An antibody binding this site on a DUF2470 domain-containing protein faces a mixed chemical problem. Proline-bearing loops, aromatic rings and an alanine-rich helix offer nonpolar surface, but among them lie charged side chains and backbone groups that need partners once water is displaced.

The target sequence is: MLRRPGRAGSAQPPARGRTRRDQYSGGMPHTFDDETLTGVLGHMNRDHSDDNLLIARAFSPIADVISATMTTFDGAAGQWHVITADGVEDVIQVPWPGGEIAERREVRREIVALYDAACARLGVDARPHD

The starting antibody Fv is: VH: QVQLQESGPGLVKPSETLSLTCTVSGFSISSYLLHWVRQAPGKGLEWLGVIFRRGKTHYNTPFTSRLTISVDTSKNQFSLKLSSVTAADTAVYYCARQDIIALDHWGQGTLVTVSS VL: EIVLTQSPDFQSVTPKEKVTITCRASQSVFGFLHWYQQKPDQSPKLLIKHASTLESGIPSRFSGSGSGTDFTLTINSLEAEDAATYYCQQSLHQLLTFGQGTKLEIK

The two are predicted to dock like this:
């Protein structure tokens, strides 16, 4: 059975480049190389920390998220570490809006789509994309 | 092995409170989002509400004043109470589990008839 | 509220035929659209999650496609056991909604 997000502070994160996720797909999702992981995670956590928070608030099964850091991703989903207002920590996973992917350029497309979906779910205006 | 089973009275009088329990096995209710959905005879599916893993609830708009969903983690159960029922509340009531994105397991349903 | 409109409401079909059921959302739900099968006197059963991902144990004759507002469920070679009502459901918005259902009957 899959490891479940939602056990505060007790869950071991999956290995880098993997999410907890054969439930999103019927097989093994694509695993990206270290250069792709480092580049995307660095960009999201350095330059788009507000986007991480919007995504986490929109899709988290736990209410009142105030902090979110992207920890890994694969072909099926992204994964975020979240902290709530009362200090509860958890790991959440969000499937790519367009489905499974296997190429680096698709990761950027899906992160943009996921940000847009988060805005739609929260009722906020999305910013224009480059 | 994942199972959900609805239980409760099959007949409820108008103006009273409909009360149902969903007993689950094969998973912990504290690890999933849990839903109630109903289906009036011959009609489609109507989502009632959800309870989050730490007890926050969201209810469908027509039910916000009448519906309570609660959880008892020690019994691995969650429940539905719908107050002030009328004949329009006659339906099969389902409990369901949300995995990450979809309602992947459903109970078998229980018919509740609202009648004098 | 996101309204999902299925088409057709009802279809009488012959075994071995290809069947297509559509679901249109009143606003974009991205890929957060799921399909359920409900056979007579049974509870709904998840068929397809996230527009196109087949749930474990579901026969490969079922497929889903689409994104945004327009989605399709396809049964490539209908079996008699596929007589059921099919529902789409969106999970983009916190208020989950279902389509009105499409009933398939065997001729």
């Amino acid at each position: 059975m899959l490891r479940r997000p939602g056990r505060a502070g007790s869950a071991q994160p999956p290995a880098r480049g993997r999410t907890r996720r054969d439930q999103y797909s019927g097989g093994m999702p694509h695993t990206f190389d270290d250069e792709t992981l480092t580049g995307v995670l660095g960009h999201m956590n350095r330059d788009h920390s507000d986007d991480n928070l919007l995504i986490a608030r929109a899709f988290s099964p736990i209410a009142d998220v105030i902090s979110a850091t992207m920890t890994t991703f694969d072909g099926a989903a992204g994964q975020w570490h979240v902290i709530t207002a009362d200090g509860v920590e958890d790991v959440i996973q969000v499937p790519w809006p367009g489905g499974e992917i296997a190429e680096r350029r698709e990761v950027r497309r899906e992160i943009v789509a996921l940000y847009d979906a988060a805005c739609a779910r929260l009722g906020v205006d999305a910013r224009p994309h480059d | 092995q994942v199972q959900l089973q609805e239980s409760g009275p099959g007949l409820v009088k108008p103006s009273e409170t409909l009360s149902l329990t969903c007993t689950v096995s094969g998973f912990s209710i504290s690890s999933y989002l849990l839903h109630w959905v109903r289906q009036a005879p011959g009609k489609g599916l109507e989502w009632l509400g959800v309870i989050f893993r730490r007890g926050k609830t969201h209810y469908n708009t027509p039910f916000t004043s009448r519906l309570t969903i609660s959880v008892d983690t020690s019994k691995n159960q969650f429940s539905l109470k719908l107050s002030s029922v009328t004949a329009a509340d006659t339906a099969v009531y389902y409990c369901a589990r949300q995995d990450i994105i979809a309602l992947d397991h459903w109970g078998q349903g229980t018919l509740v008839t609202v009648s004098s | 509220e996101i309204v999902l409109t299925q088409s057709p409401d009802f279809q009488s079909v012959t075994p071995k035929e290809k069947v297509t059921i559509t679901c249109r959302a009143s606003q974009s739900v991205f890929g957060f659209l799921h399909w359920y099968q409900q056979k007579p006197d049974q509870s709904p059963k998840l068929l397809i999650k996230h527009a196109s991902t087949l749930e474990s144990g579901i026969p490969s004759r079922f497929s889903g496609s689409g994104s945004g507002t327009d989605f399709t469920l396809t049964i490539n070679s209908l079996e008699a056991e596929d007589a059921a009502t099919y529902y789409c459901q969106q999970s983009l918005h916190q208020l989950l909604t279902f389509g009105q259902g499409t009933k398939l009957e065997i001729k």

All structures and effects described here are model-based predictions, and none has been tested by experiment. Numbering is sequential along each chain. Antibody residues carry the prefix VH or VL, and unprefixed residues belong to the target. Each variant is compared with the parent sequence, the best design up to that point.

In the event of VL H93K, affinity for the target will probably increase. VL His93 in CDR-L3 only grazes Arg121, whereas the lysine, in a shifted pose, hydrogen-bonds to the backbone of Ala120. Its longer, flexible side chain may reach a partner that histidine cannot. VH Ile100 also gains contact with Arg20, and the mutation is kept.

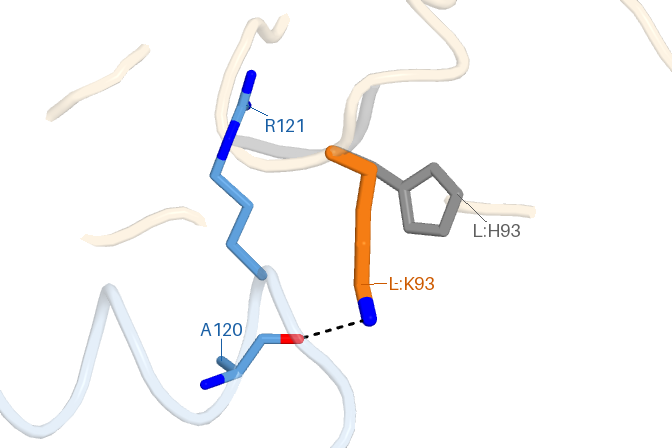
VL H93K is shown with the old side chain in gray, the new one in orange, and target residues Ala120 and Arg121 in blue. The close-ups each come from a single predicted structure, whose polar contacts are dashed; the text follows the consensus of the predictions, so the two can differ.

With VH R53F introduced, predicted affinity falls sharply. VH Arg53 in CDR-H2 lies against Pro61 and Ile62, shares a backbone hydrogen bond with Pro61 and forms a salt bridge with Asp90. Phenylalanine cannot pair with that charge, but the variant yields no reliable pose, so the cause is uncertain. The parent sequence stays.

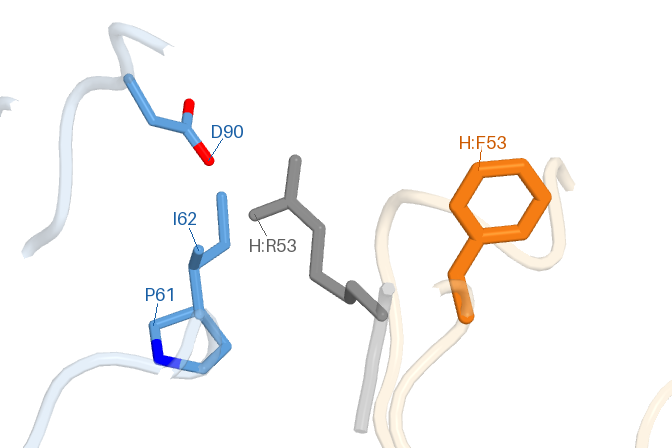
VH R53F is laid onto the parent's pose beside Pro61, Ile62 and Asp90.

When VH L33Y is modeled, the complex is strongly destabilized. Like the leucine in CDR-H1, tyrosine rests on Pro61, and it adds a hydrogen bond to the Ser60 backbone. However, the pose moves, separating VH Phe52 from Pro61, VH Lys56 from Ala63 and VH Ile100 from Arg20. The larger ring seems to cost more than its new bond returns.

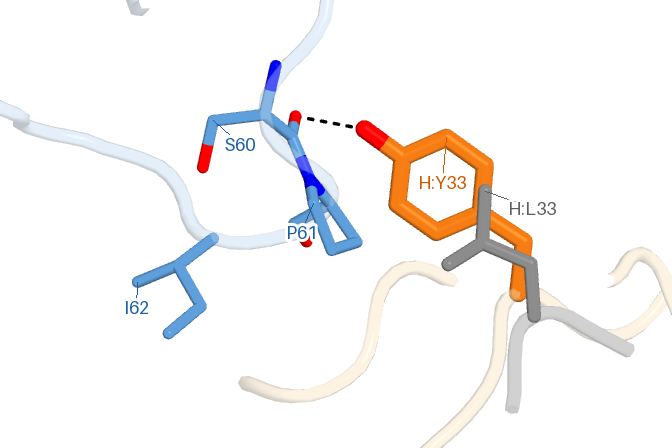
VH L33Y is shown with Ser60, Pro61 and Ile62.

With VH F52K, affinity will probably increase. VH Phe52 in CDR-H2 contacts Pro61, and lysine preserves that contact while hydrogen-bonding to the Ser60 backbone. A hydrocarbon stem with a polar tip plausibly suits a loop offering both a proline ring and carbonyl oxygens. Although the pose adjusts and VH Ile100 leaves Arg20, this variant becomes the parent sequence.

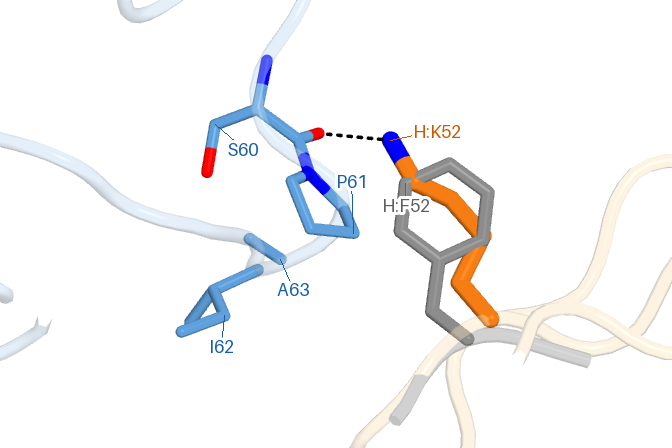
VH F52K is shown beside Ser60, Pro61, Ile62 and Ala63.

With VL F32L introduced, computed affinity drops steeply. VL Phe32 in CDR-L1 sits against Phe59 and Pro97, both good partners for a flat aromatic face. Leucine may be unable to replace that surface, though the variant cannot be placed reliably enough to tell.

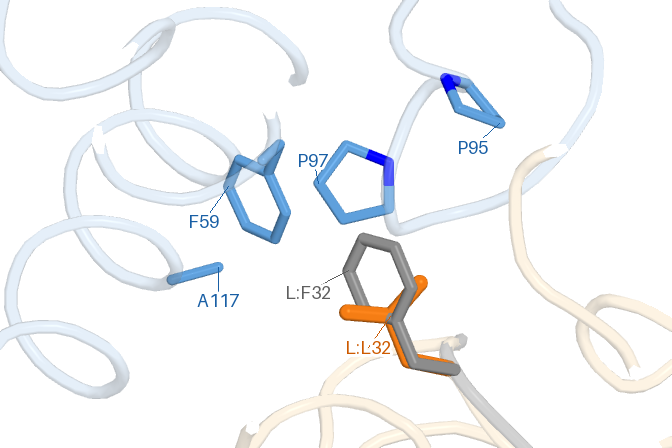
VL F32L is shown with Phe59, Pro95, Pro97 and Ala117.

When VH R53F is modeled on the current parent sequence, the complex is stabilized. The Asp90 salt bridge disappears, and phenylalanine only brushes Pro61 and Ala63. In the shifted pose, VH Lys52 gains Ile62 and Ala63, and VL Leu92 gains Ala120. These contacts may outweigh the loss of packing by VH Leu33 and VH Lys56 and of the VL Lys93 hydrogen bond. Only VH F52K distinguishes this background from the earlier attempt, so a neighbor can reverse a mutation's predicted effect. VH R53F is carried forward.

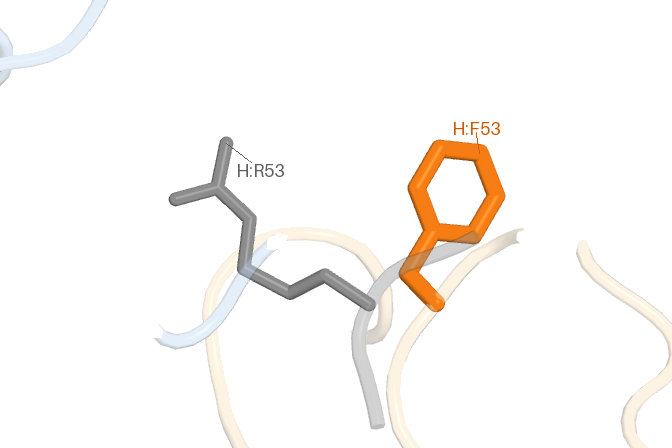
VH R53F is shown with the old binder laid onto the new pose and no target residue near enough to draw.

In the event of VH I100F, affinity will probably decrease. VH Ile100 in CDR-H3 contacts Pro61 and Ile92, while phenylalanine lies against Gln93 and Pro95 instead. The pose changes and VH Lys52 loses Ile62 and Ala63, suggesting that the ring fits only at the expense of other contacts.

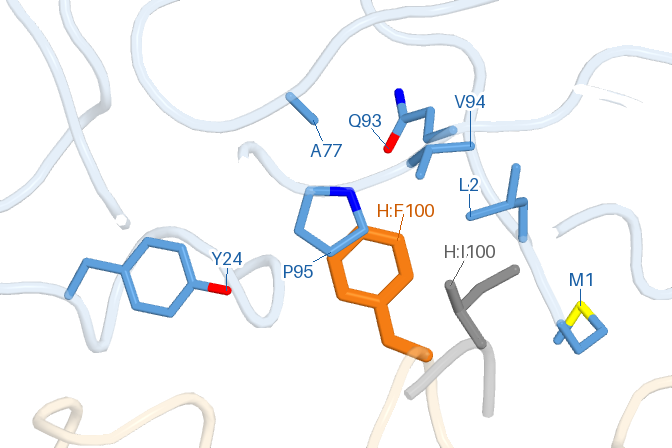
VH I100F is shown with nearby residues including Tyr24, Gln93, Val94 and Pro95.

With VH I100E introduced, predicted affinity falls. Glutamate trades the Pro61 and Ile92 contacts for hydrogen bonds to Gln23 and Tyr24, and VH Ile101 loses Tyr24 as the pose shifts. The new bonds may not repay the lost packing and the cost of stripping water from a carboxylate.

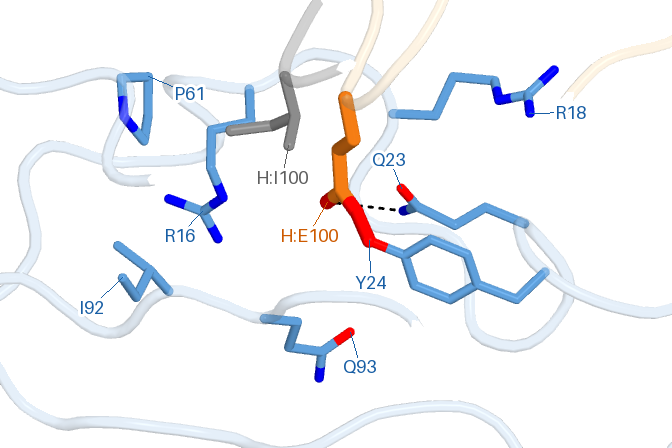
VH I100E is shown among residues including Gln23, Tyr24, Pro61 and Ile92.

When VH Y32E is modeled, the complex is destabilized. VH Tyr32 in CDR-H1 only skims Arg16 and Pro61, and glutamate finds no lasting partner. These marginal contacts explain little, so the effect may come through the accompanying change in pose.

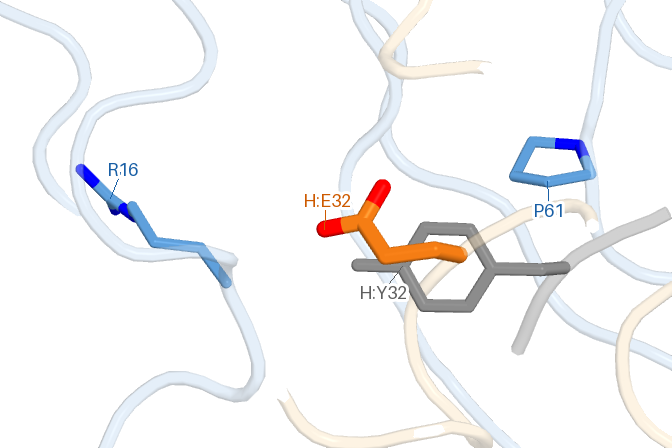
VH Y32E is shown with Arg16 and Pro61.

With VH D99M, affinity will probably decrease greatly. VH Asp99 in CDR-H3 forms a salt bridge with Arg16, which methionine gives up to rest against Gln23 in an altered pose. Nonpolar contact appears to be a poor substitute for this charge pair.

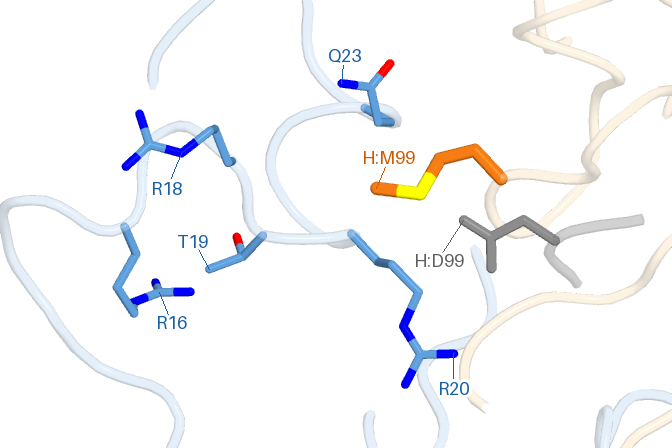
VH D99M is shown with Arg16, Arg18, Thr19, Arg20 and Gln23.

With VH L33Y introduced into the current parent sequence, predicted affinity falls sharply. VH Leu33 now scarcely reaches Pro61, whereas tyrosine presses against it and hydrogen-bonds to its backbone. Yet the pose shifts, and VH Lys52 loses its Ser60 bond along with Ile62 and Ala63. In both backgrounds, tyrosine seems to crowd VH position 52 away from its contacts on this loop.

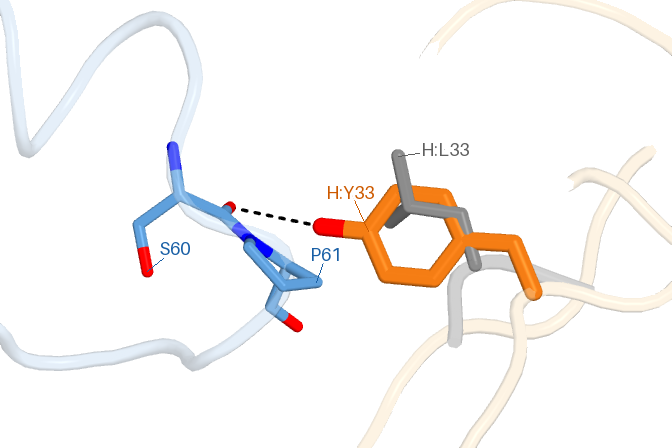
VH L33Y is shown beside Ser60 and Pro61.

When VH D99S is modeled, the complex is destabilized. Serine loses the Arg16 salt bridge and makes only glancing contact with Gln23. Since a small polar residue and a larger nonpolar one both fall short of aspartate, the negative charge is probably what matters.

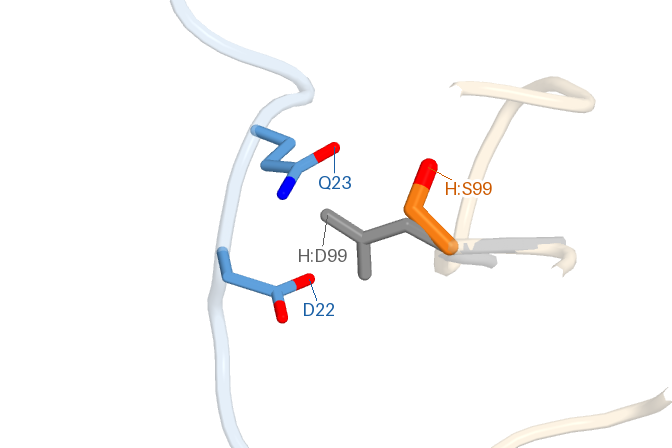
VH D99S is shown near Asp22 and Gln23, with the old binder laid onto the new pose.

In the event of VL K49T, affinity is expected to decrease greatly. Although it belongs to the framework, VL Lys49 lies along Gln23 and hydrogen-bonds to its backbone. Threonine hardly reaches Gln23 in the resulting pose and is presumably too short to supply that bond.

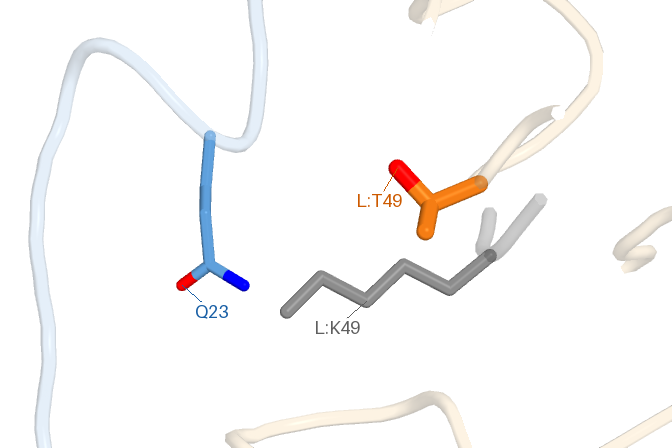
VL K49T is shown with Gln23.

With VL K49L introduced, computed affinity falls. Leucine also loses the hydrogen bond and most of the contact with Gln23. It offers more hydrocarbon than threonine but no side-chain donor, so the two variants together suggest a need for both length and a polar tip.

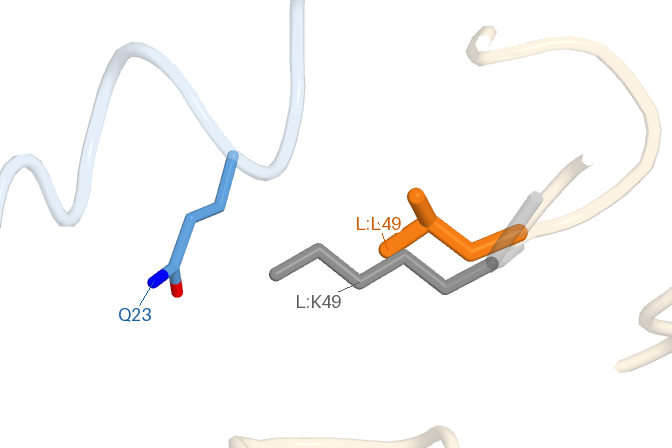
VL K49L is shown with Gln23.

When VL F30G is modeled, the complex is strongly destabilized. VL Phe30 in CDR-L1 spans Pro97 and the helical residues Ala113, Asp116 and Ala117, while glycine retains only a trace of contact with Pro97. The pose holds, which points to lost packing, perhaps compounded by a more flexible loop.

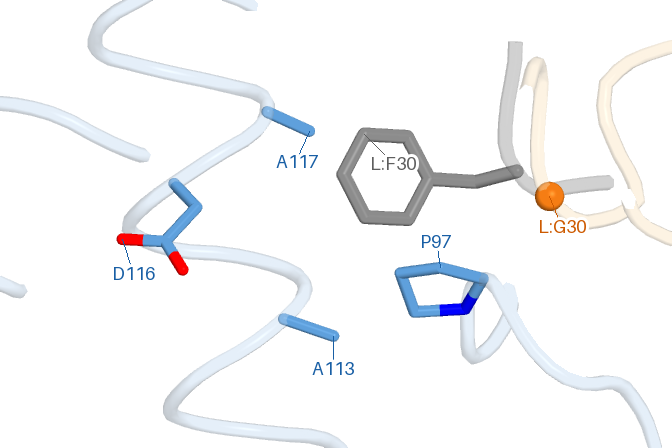
VL F30G is shown with Pro97, Ala113, Asp116 and Ala117.

With VH I101V, affinity will probably decrease. Both side chains at this CDR-H3 position contact Tyr24 and Pro95, so the partners alone do not explain the result. Valine is one carbon smaller and may fill the space less snugly. The pose also moves, drawing VH Lys52 off Ile62 and Ala63.

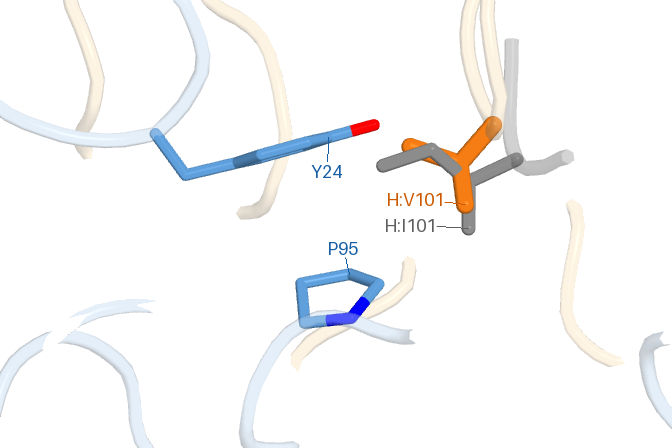
VH I101V is shown with Tyr24 and Pro95.

With VL L92I introduced, predicted affinity drops steeply. VL Leu92 in CDR-L3 covers Ala117 and Ala120, but isoleucine keeps only Ala117. VL Lys93 exchanges packing against Ala120 for a hydrogen bond to its backbone, and VH Lys52 loses Ile62. Branching closer to the backbone may fit this helix less well, though the penalty is large for such modest changes.

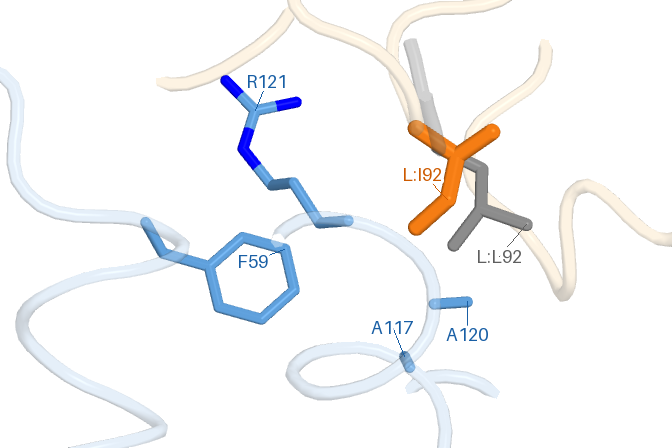
VL L92I is shown with Phe59, Ala117, Ala120 and Arg121.

The best design of the series combines VL H93K, VH F52K and VH R53F. It ranks far above the starting antibody, and its interface is predicted with confidence.

Its sequence is: VH: QVQLQESGPGLVKPSETLSLTCTVSGFSISSYLLHWVRQAPGKGLEWLGVIKFRGKTHYNTPFTSRLTISVDTSKNQFSLKLSSVTAADTAVYYCARQDIIALDHWGQGTLVTVSS VL: EIVLTQSPDFQSVTPKEKVTITCRASQSVFGFLHWYQQKPDQSPKLLIKHASTLESGIPSRFSGSGSGTDFTLTINSLEAEDAATYYCQQSLKQLLTFGQGTKLEIK

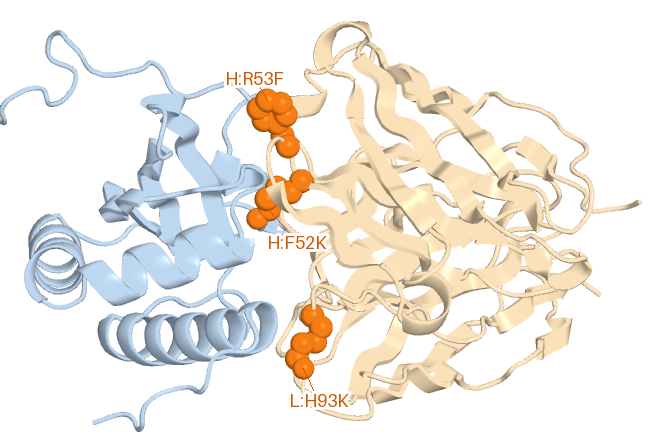
The final complex is shown with the target in pale blue, the antibody in pale orange, and side chains that differ from the start as orange spheres.

For this target, the predictions favor closely fitted nonpolar side chains. Aromatic VL Phe30 and VL Phe32 meet the surface around Pro97, VL Leu92 covers the helical alanines, VH Ile100 meets Pro61 and Ile92, and VH Ile101 meets Tyr24 and Pro95.

They also favor a negative charge at VH position 99, opposite Arg16, and long lysines at VH position 52 and VL position 49 that both pack and bond to target backbone. Lysine is preferred to histidine at VL position 93, while phenylalanine at VH position 53 is favored only once VH Lys52 is present. The modeled interface further includes a salt bridge from VH Arg54 to Asp86 and hydrogen bonds from VL Gly31 to Pro97, VL His50 to Trp96 and VL Ser91 to Arg121, though no variant tests them.

The predictions disfavor tyrosine at VH position 33, glutamate at VH position 32, a ring or an acid at VH position 100, and any shrinking or rebranching of the fitted nonpolar residues that was tried. A new hydrogen bond is best judged together with the contacts it displaces.